Client: What are the two sequences?

Consultant: The target is a DUF3805 domain-containing protein from Gammaproteobacteria: MTTANHPLWTAHCPQDWVMETDEDSVLLYDPDNGVGTLEISCFCKEDGSTTAEELLDLAADTIASGARRMDVNLGGMDGLLFFYTEEGMAWKEWYLAAGSCIFFITYDCPEELEGAEDDELVEIIGSLKIK

The starting binder is a nanobody: QVQLQESGGGLVQAGESLRLSCAASGGREGRYVFGWFRQAPGKEREFVASIFGLFGKTYAMDFVKGRFTISRDNSKNTLYLQMNSLKPEDTAVYYCAALRHYSNRDTAEGYDYWGQGTQVTVSS

A model of the two together, with the target as the first chain:
């Protein structure tokens, strides 16, 4: 495991995974042996904690699409996880409350390979820390 | 998959304003980054501006900064490009595009879905 580092947050990720950083997001994947792509975005407000209602509002389109959904707690963050298939790809979306911040996280892989990286995903997301 | 349709193009005089619209449909539209690109005759498509769908954060290229504003009406799934102080060099076909991943939002190769385009012509 190595450290994925962003100005707003850190996480641990497998050593063979690469990290592509943008201003608001980080893309993580294993270029040689991986099957999918993880993207972590973090958005923070100036005051007030993120509420469950805010997460539901952000996820409204995915809820309306009928995606399978779970309540989750990862890394001490409460939130929502959605699953769906689109155009041959299996998708996961996480909406996680982190104090005044929200993590919006997506993962996609070919649908026939769904689950192949689940242990890595739980480890990475569970290690997220706001700086 | 998202479908995109641009409208609002036309002929205007230099210094005038024009607002382009892009209607998005097909489900989960809020999760996309939306962008405007333009293509002048004989040139490659060039990035103009983008907006994160869920969070509303915007980016625009320096050559349009202060003149063009991207925005989105989430309730109507409509993307806008407000173009002020238009110049003849802004003449191009303008394209609306959508990107599933938030990285690579300033390159055309990164965008998954494209509209048909709308012509903007600015006369001197």
């Amino acid at each position: 495991m190595t450290t994925a580092n962003h100005p707003l947050w850190t996480a641990h990720c497998p050593q063979d995974w690469v990290m592509e950083t943008d201003e608001d997001s980080v893309l993580l994947y294993d270029p040689d042996n991986g099957v999918g792509t993880l993207e972590i975005s973090c958005f923070c407000k100036e005051d007030g904690s993120t509420t469950a209602e805010e997460l539901l509002d952000l996820a409204a389109d995915t809820i309306a699409s009928g995606a399978r959904r779970m309540d989750v707690n990862l890394g001490g963050m409460d939130g929502l996880l959605f699953f769906y298939t689109e155009e041959g790809m299996a998708w996961k979306e996480w909406y996680l409350a982190a104090g005044s911040c929200i993590f919006f996280i997506t993962y996609d892989c070919p649908e026939e390979l769904e689950g192949a990286e689940d242990d890595e995903l739980v480890e990475i997301i569970g290690s997220l820390k706001i700086k | 998959q998202v479908q995109l349709q641009e409208s609002g193009g036309g002929l205007v005089q230099a210094g005038e304003s024009l607002r382009l619209s892009c209607a998005a449909s097909g489900g989960r539209e809020g999760r996309y980054v939306f962008g405007w690109f333009r293509q002048a005759p004989g040139k490659e498509r060039e990035f103009v501006a983008s907006i994160f769908g869920l969070f509303g954060k915007t980016y625009a290229m320096d050559f349009v900064k202060g003149r063009f504003t991207i925005s989105r009406d989430n309730s109507k799934n409509t993307l806008y490009l407000q173009m002020n102080s238009l110049k003849p060099e802004d003449t191009a076909v303008y394209y609306c595009a959508a990107l599933r991943h938030y990285s690579n939002r300033d390159t055309a190769e990164g965008y998954d879905y494209w509209g048909q385009g709308t012509q903007v012509t600015v006369s001197s």

Client: And the site?

Consultant: The target's strands present acidic D22, E39, E86 and E93 and aromatic F43, Y84, W91 and F104, with a helical stretch from L58 to S65. Numbering is sequential along each chain. All structures and outcomes here are computed, not measured. Each variant mutates the template, our best nanobody so far.

Client: In CDR1, R28 meets target S65 and Y84 and forms a salt bridge with E86. I claim R28W binds better. Agree?

Consultant: Disagree; it is predicted to bind far worse. No reliable pose emerges. Tryptophan cannot replace the charge pairing and may be too bulky.

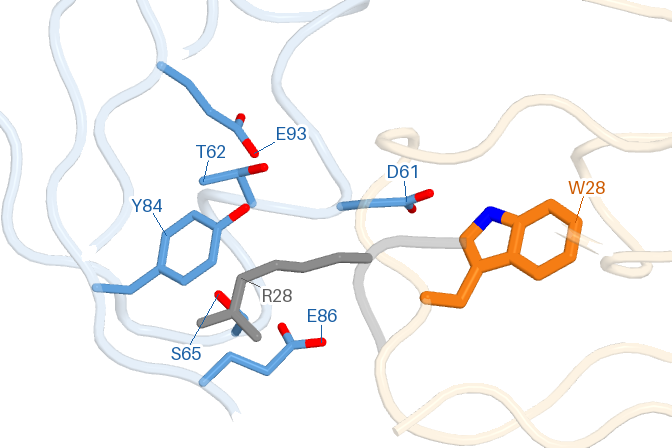
R28W overlaid on the earlier pose near target S65, Y84 and E86, with the old side chain gray, the new orange and target residues blue. Throughout, dashed lines are the polar contacts of just the one model drawn; a bond that most other predictions lack is treated as absent in the text.

Client: K57 in CDR2 forms salt bridges with target E23 and D24. Does K57T weaken the interaction?

Consultant: Yes, the predicted interaction weakens, and the pose is uncertain. Losing a positive charge beside that acidic loop may contribute.

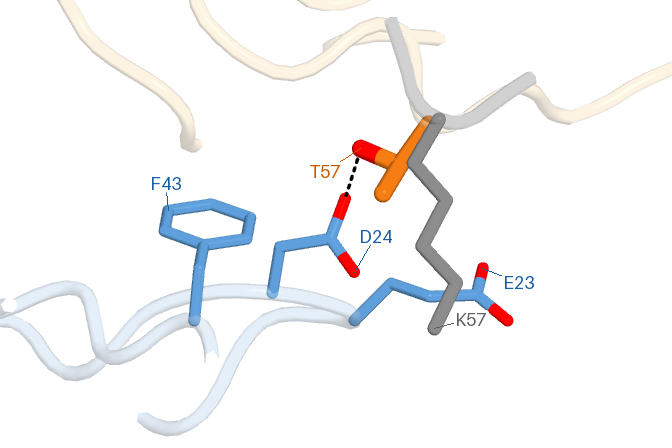
K57T with target E23, D24 and F43.

Client: S103 in CDR3 hydrogen-bonds through its backbone to target E39. Verdict on S103V?

Consultant: Beneficial, as modelled. Valine keeps that bond and nestles against target E20 to D22 and S25 to L27, probably filling space serine leaves open. This becomes the template.

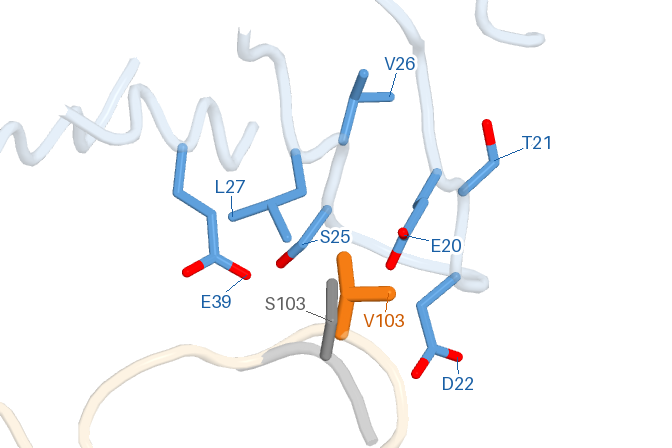
S103V with target D22, S25, L27 and E39.

Client: R28 now touches target T62 as well as S65, Y84 and E86. Is R28I a better binder?

Consultant: No, predicted binding is far worse, with no dependable pose. A branched hydrocarbon offers nothing to replace arginine's polar bonds.

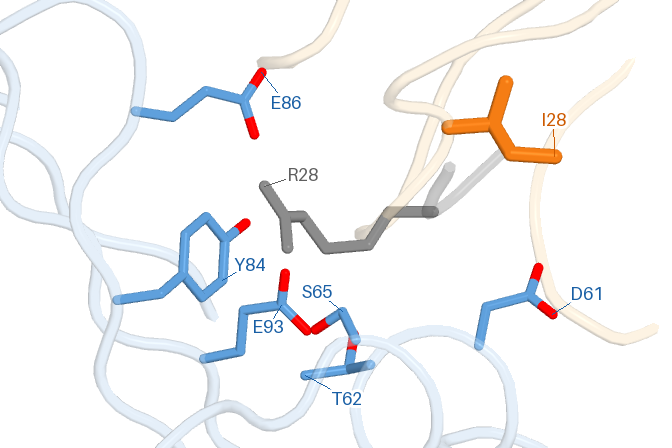
R28I overlaid on the earlier pose near target T62, S65, Y84 and E86.

Client: E29 in CDR1 sits near a like charge, target D61. Does E29P weaken binding?

Consultant: Yes, according to the prediction. Proline only grazes D61, and binder H101 loses contact with target W91. The repulsion goes, but proline may constrain the loop unfavorably.

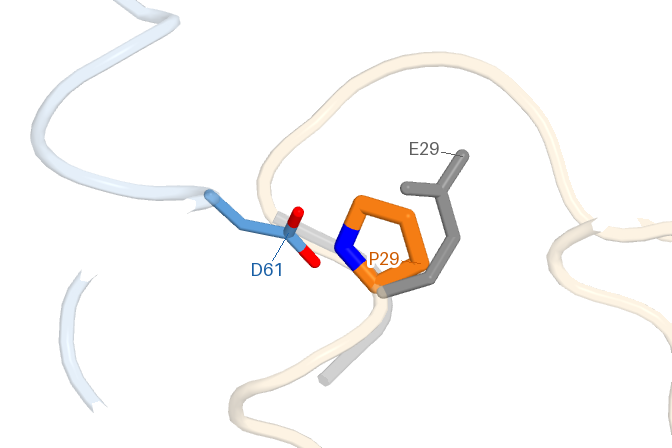
E29P beside target D61.

Client: Verdict on R28N, at the arginine that bonds to target S65 and E86?

Consultant: Neutral in the prediction, so the template stays. Asparagine merely brushes target D61, T62 and S65, and binder G30 loses its backbone bond to D61. The contacts don't explain why this costs so little.

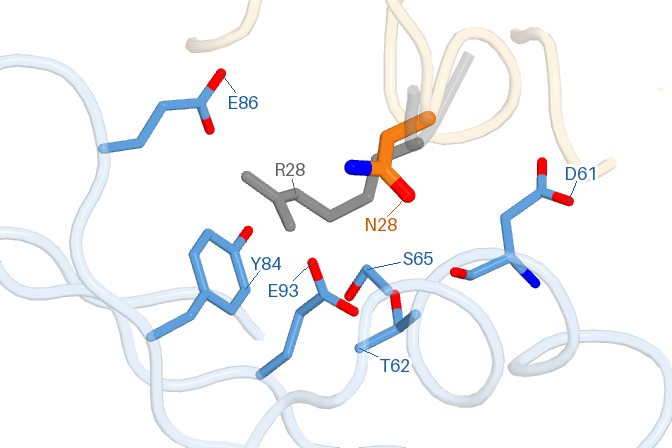
R28N with target D61, T62, S65 and E86.

Client: Y102 in CDR3 rests against target E39 and F104, with a backbone bond to E39. I claim Y102R binds better.

Consultant: Agree; it is predicted to bind far better. Arginine keeps the backbone bond and the F104 packing. It adds a salt bridge to target E39 and hydrogen bonds to S41, T106 and the backbones of E39 and F104. That network plausibly explains the gain, even though binder K57 lets go of target D24. The template now carries S103V and Y102R.

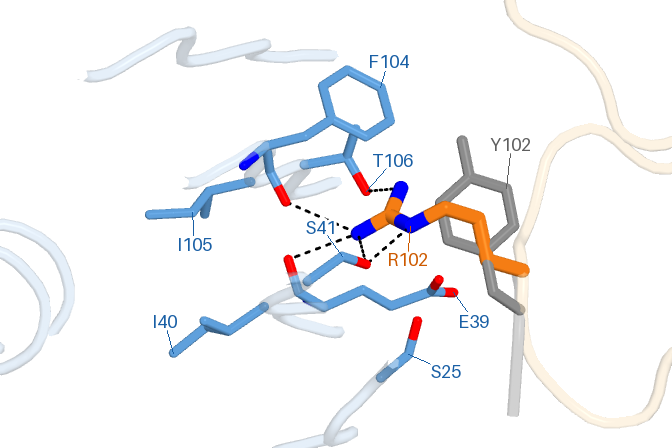
Y102R with target E39, S41, F104 and T106.

Client: In this template K57 just leans on target F43. Does K57T weaken the interaction here?

Consultant: Yes, the computed loss is large. Threonine hydrogen-bonds to target D24, but binder F52 loses target F43 and binder F55 loses target L58. Since lysine has no salt bridge to lose here, it may also help position CDR2.

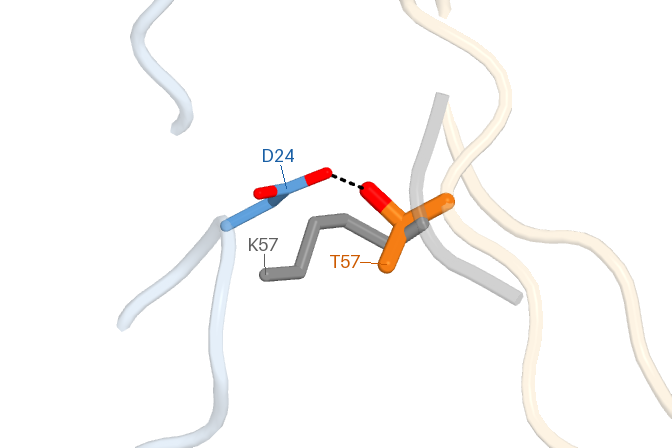
K57T near target D24, with the old binder overlaid on the new pose.

Client: H101 in CDR3 contacts target E39 and W91 and hydrogen-bonds to D108. Verdict on H101D?

Consultant: Predicted to be strongly detrimental, with no trustworthy pose. Aspartate removes the ring and puts a negative charge near two acids, which probably repel it.

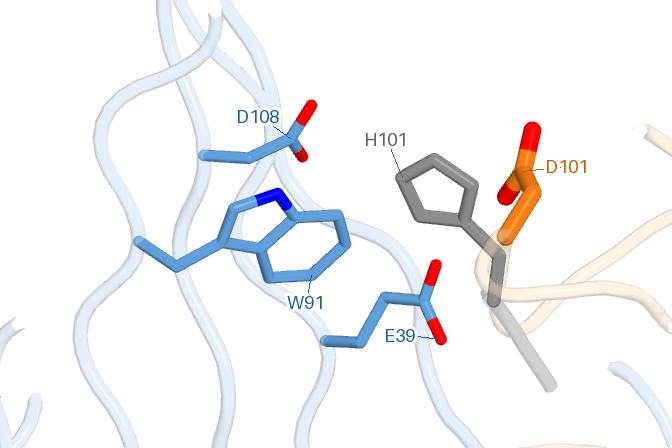
H101D overlaid on the earlier pose near target E39, W91 and D108.

Client: R28 still holds target T62, S65, Y84 and E86. Suppose I say R28Q binds better?

Consultant: I disagree; it is predicted to bind far worse. Glutamine hardly reaches S65, and binder Y113 loses its bond to target E86. Polarity alone apparently cannot stand in for arginine.

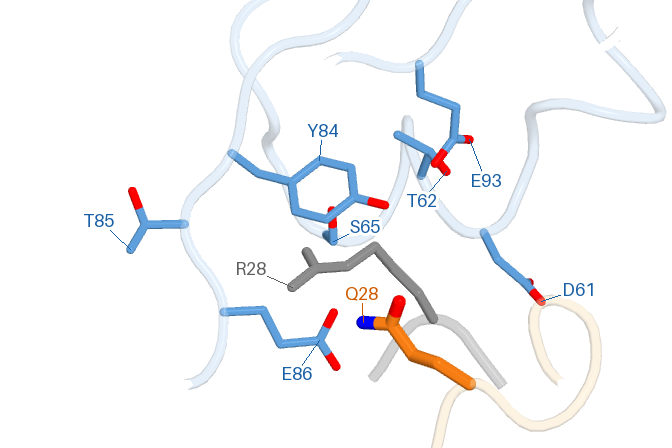
R28Q with target S65, Y84 and E86.

Client: Y59 in CDR2 only skims target E23. Does Y59S weaken the interaction?

Consultant: No, the modelled interaction is essentially unaffected. Serine makes no lasting contact, and tyrosine probably contributes little. The template keeps Y59.

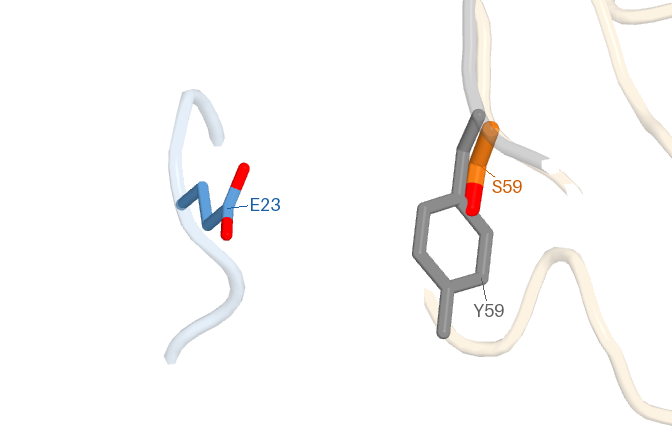
Y59S near target E23.

Client: Verdict on R28N with R102 present, again replacing the arginine bonded to target S65 and E86?

Consultant: Detrimental in this prediction. Asparagine settles against target D61, while binder G30 and Y113 lose their bonds to target D61 and E86. Its earlier neutrality seems to depend on the template, though the contacts don't show why.

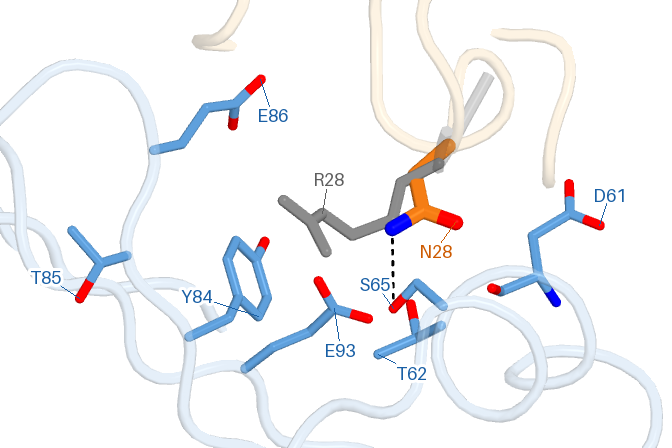
R28N with target D61, S65, Y84 and E86.

Client: R31 in CDR1 hydrogen-bonds to target Y84 and pairs with E93. I claim R31L binds better.

Consultant: Disagree; predicted binding is worse. Leucine lies against target F104, and binder R100 takes over the bonds to Y84 and E93. That apparently falls short, perhaps because binder R28 and G30 lose contacts with the target helix.

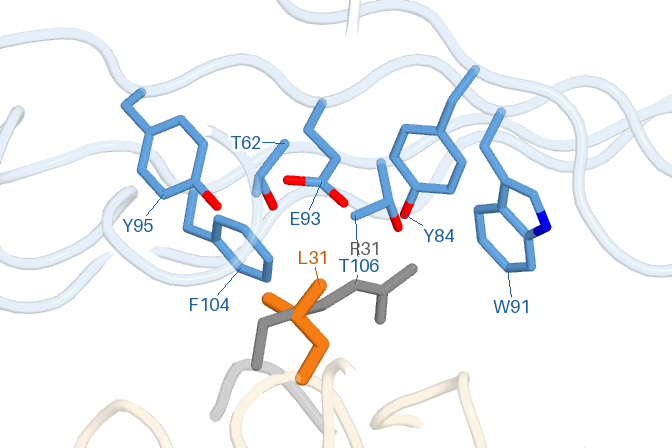
R31L with target Y84, E93 and F104.

Client: R102 bonds to target E39, S41, F104 and T106. Does R102P weaken the interaction?

Consultant: Yes, greatly, as computed. Proline simply touches target S25 and E39. It has neither a charge nor a backbone NH, which likely explains why the network disappears.

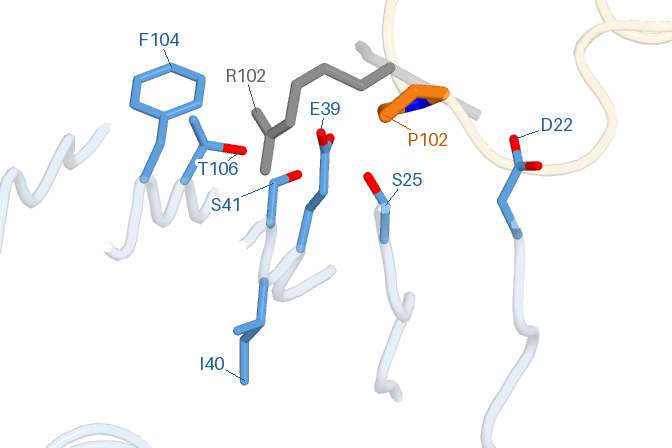
R102P with target S25, E39, S41, F104 and T106.

Client: Binder N104 in CDR3 makes a backbone bond to target D22. Verdict on N104W?

Consultant: Strongly detrimental, by prediction. Tryptophan bonds to target E20 and meets L27, but the D22 bond goes. Binder H101 also loses target E39 and W91, and binder R105 loses target D24. The large ring probably displaces CDR3.

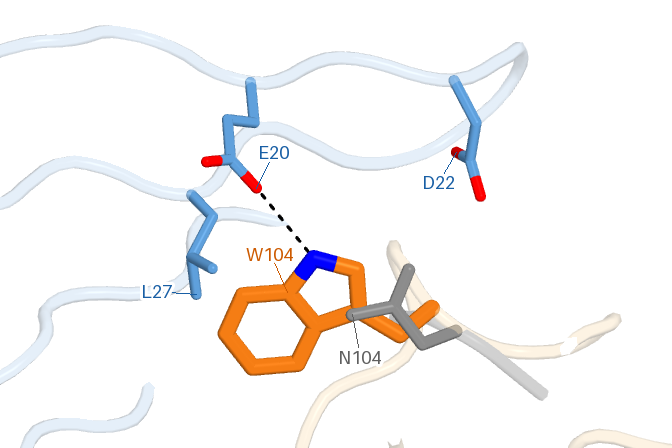
N104W with target E20, D22 and L27.

Client: Which design is best overall?

Consultant: The one with Y102R and S103V, predicted to bind far better than the start and with a confidently modelled interface: QVQLQESGGGLVQAGESLRLSCAASGGREGRYVFGWFRQAPGKEREFVASIFGLFGKTYAMDFVKGRFTISRDNSKNTLYLQMNSLKPEDTAVYYCAALRHRVNRDTAEGYDYWGQGTQVTVSS

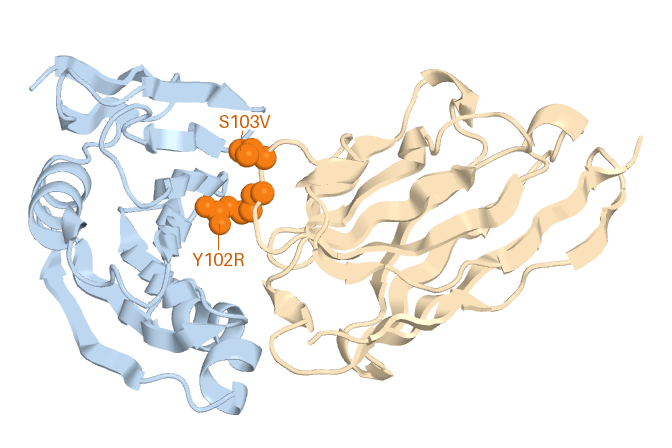
The final complex, with the target pale blue, the binder pale orange and the Y102R and S103V side chains as orange spheres.

Client: So what does this target want from a binder?

Consultant: The predictions favor arginines that pair with its acids while making hydrogen bonds: binder R102 at target E39, R28 at E86 and R31 at E93. In CDR3 they also favor histidine at 101 beside target W91 and D108, a compact hydrophobic valine at 103 against target L27, and asparagine over tryptophan at 104. In CDR2 they favor keeping K57, while position 59 tolerates serine. Binder F52, L54 and F55 cover the target's hydrophobic L58, F43 and F104, though no variant tests them.

The predictions argue against an acid at binder position 101, proline at 29 or 102, and hydrophobic replacements at 28 or 31. A new contact appears to be worth little when it unsettles those already in place.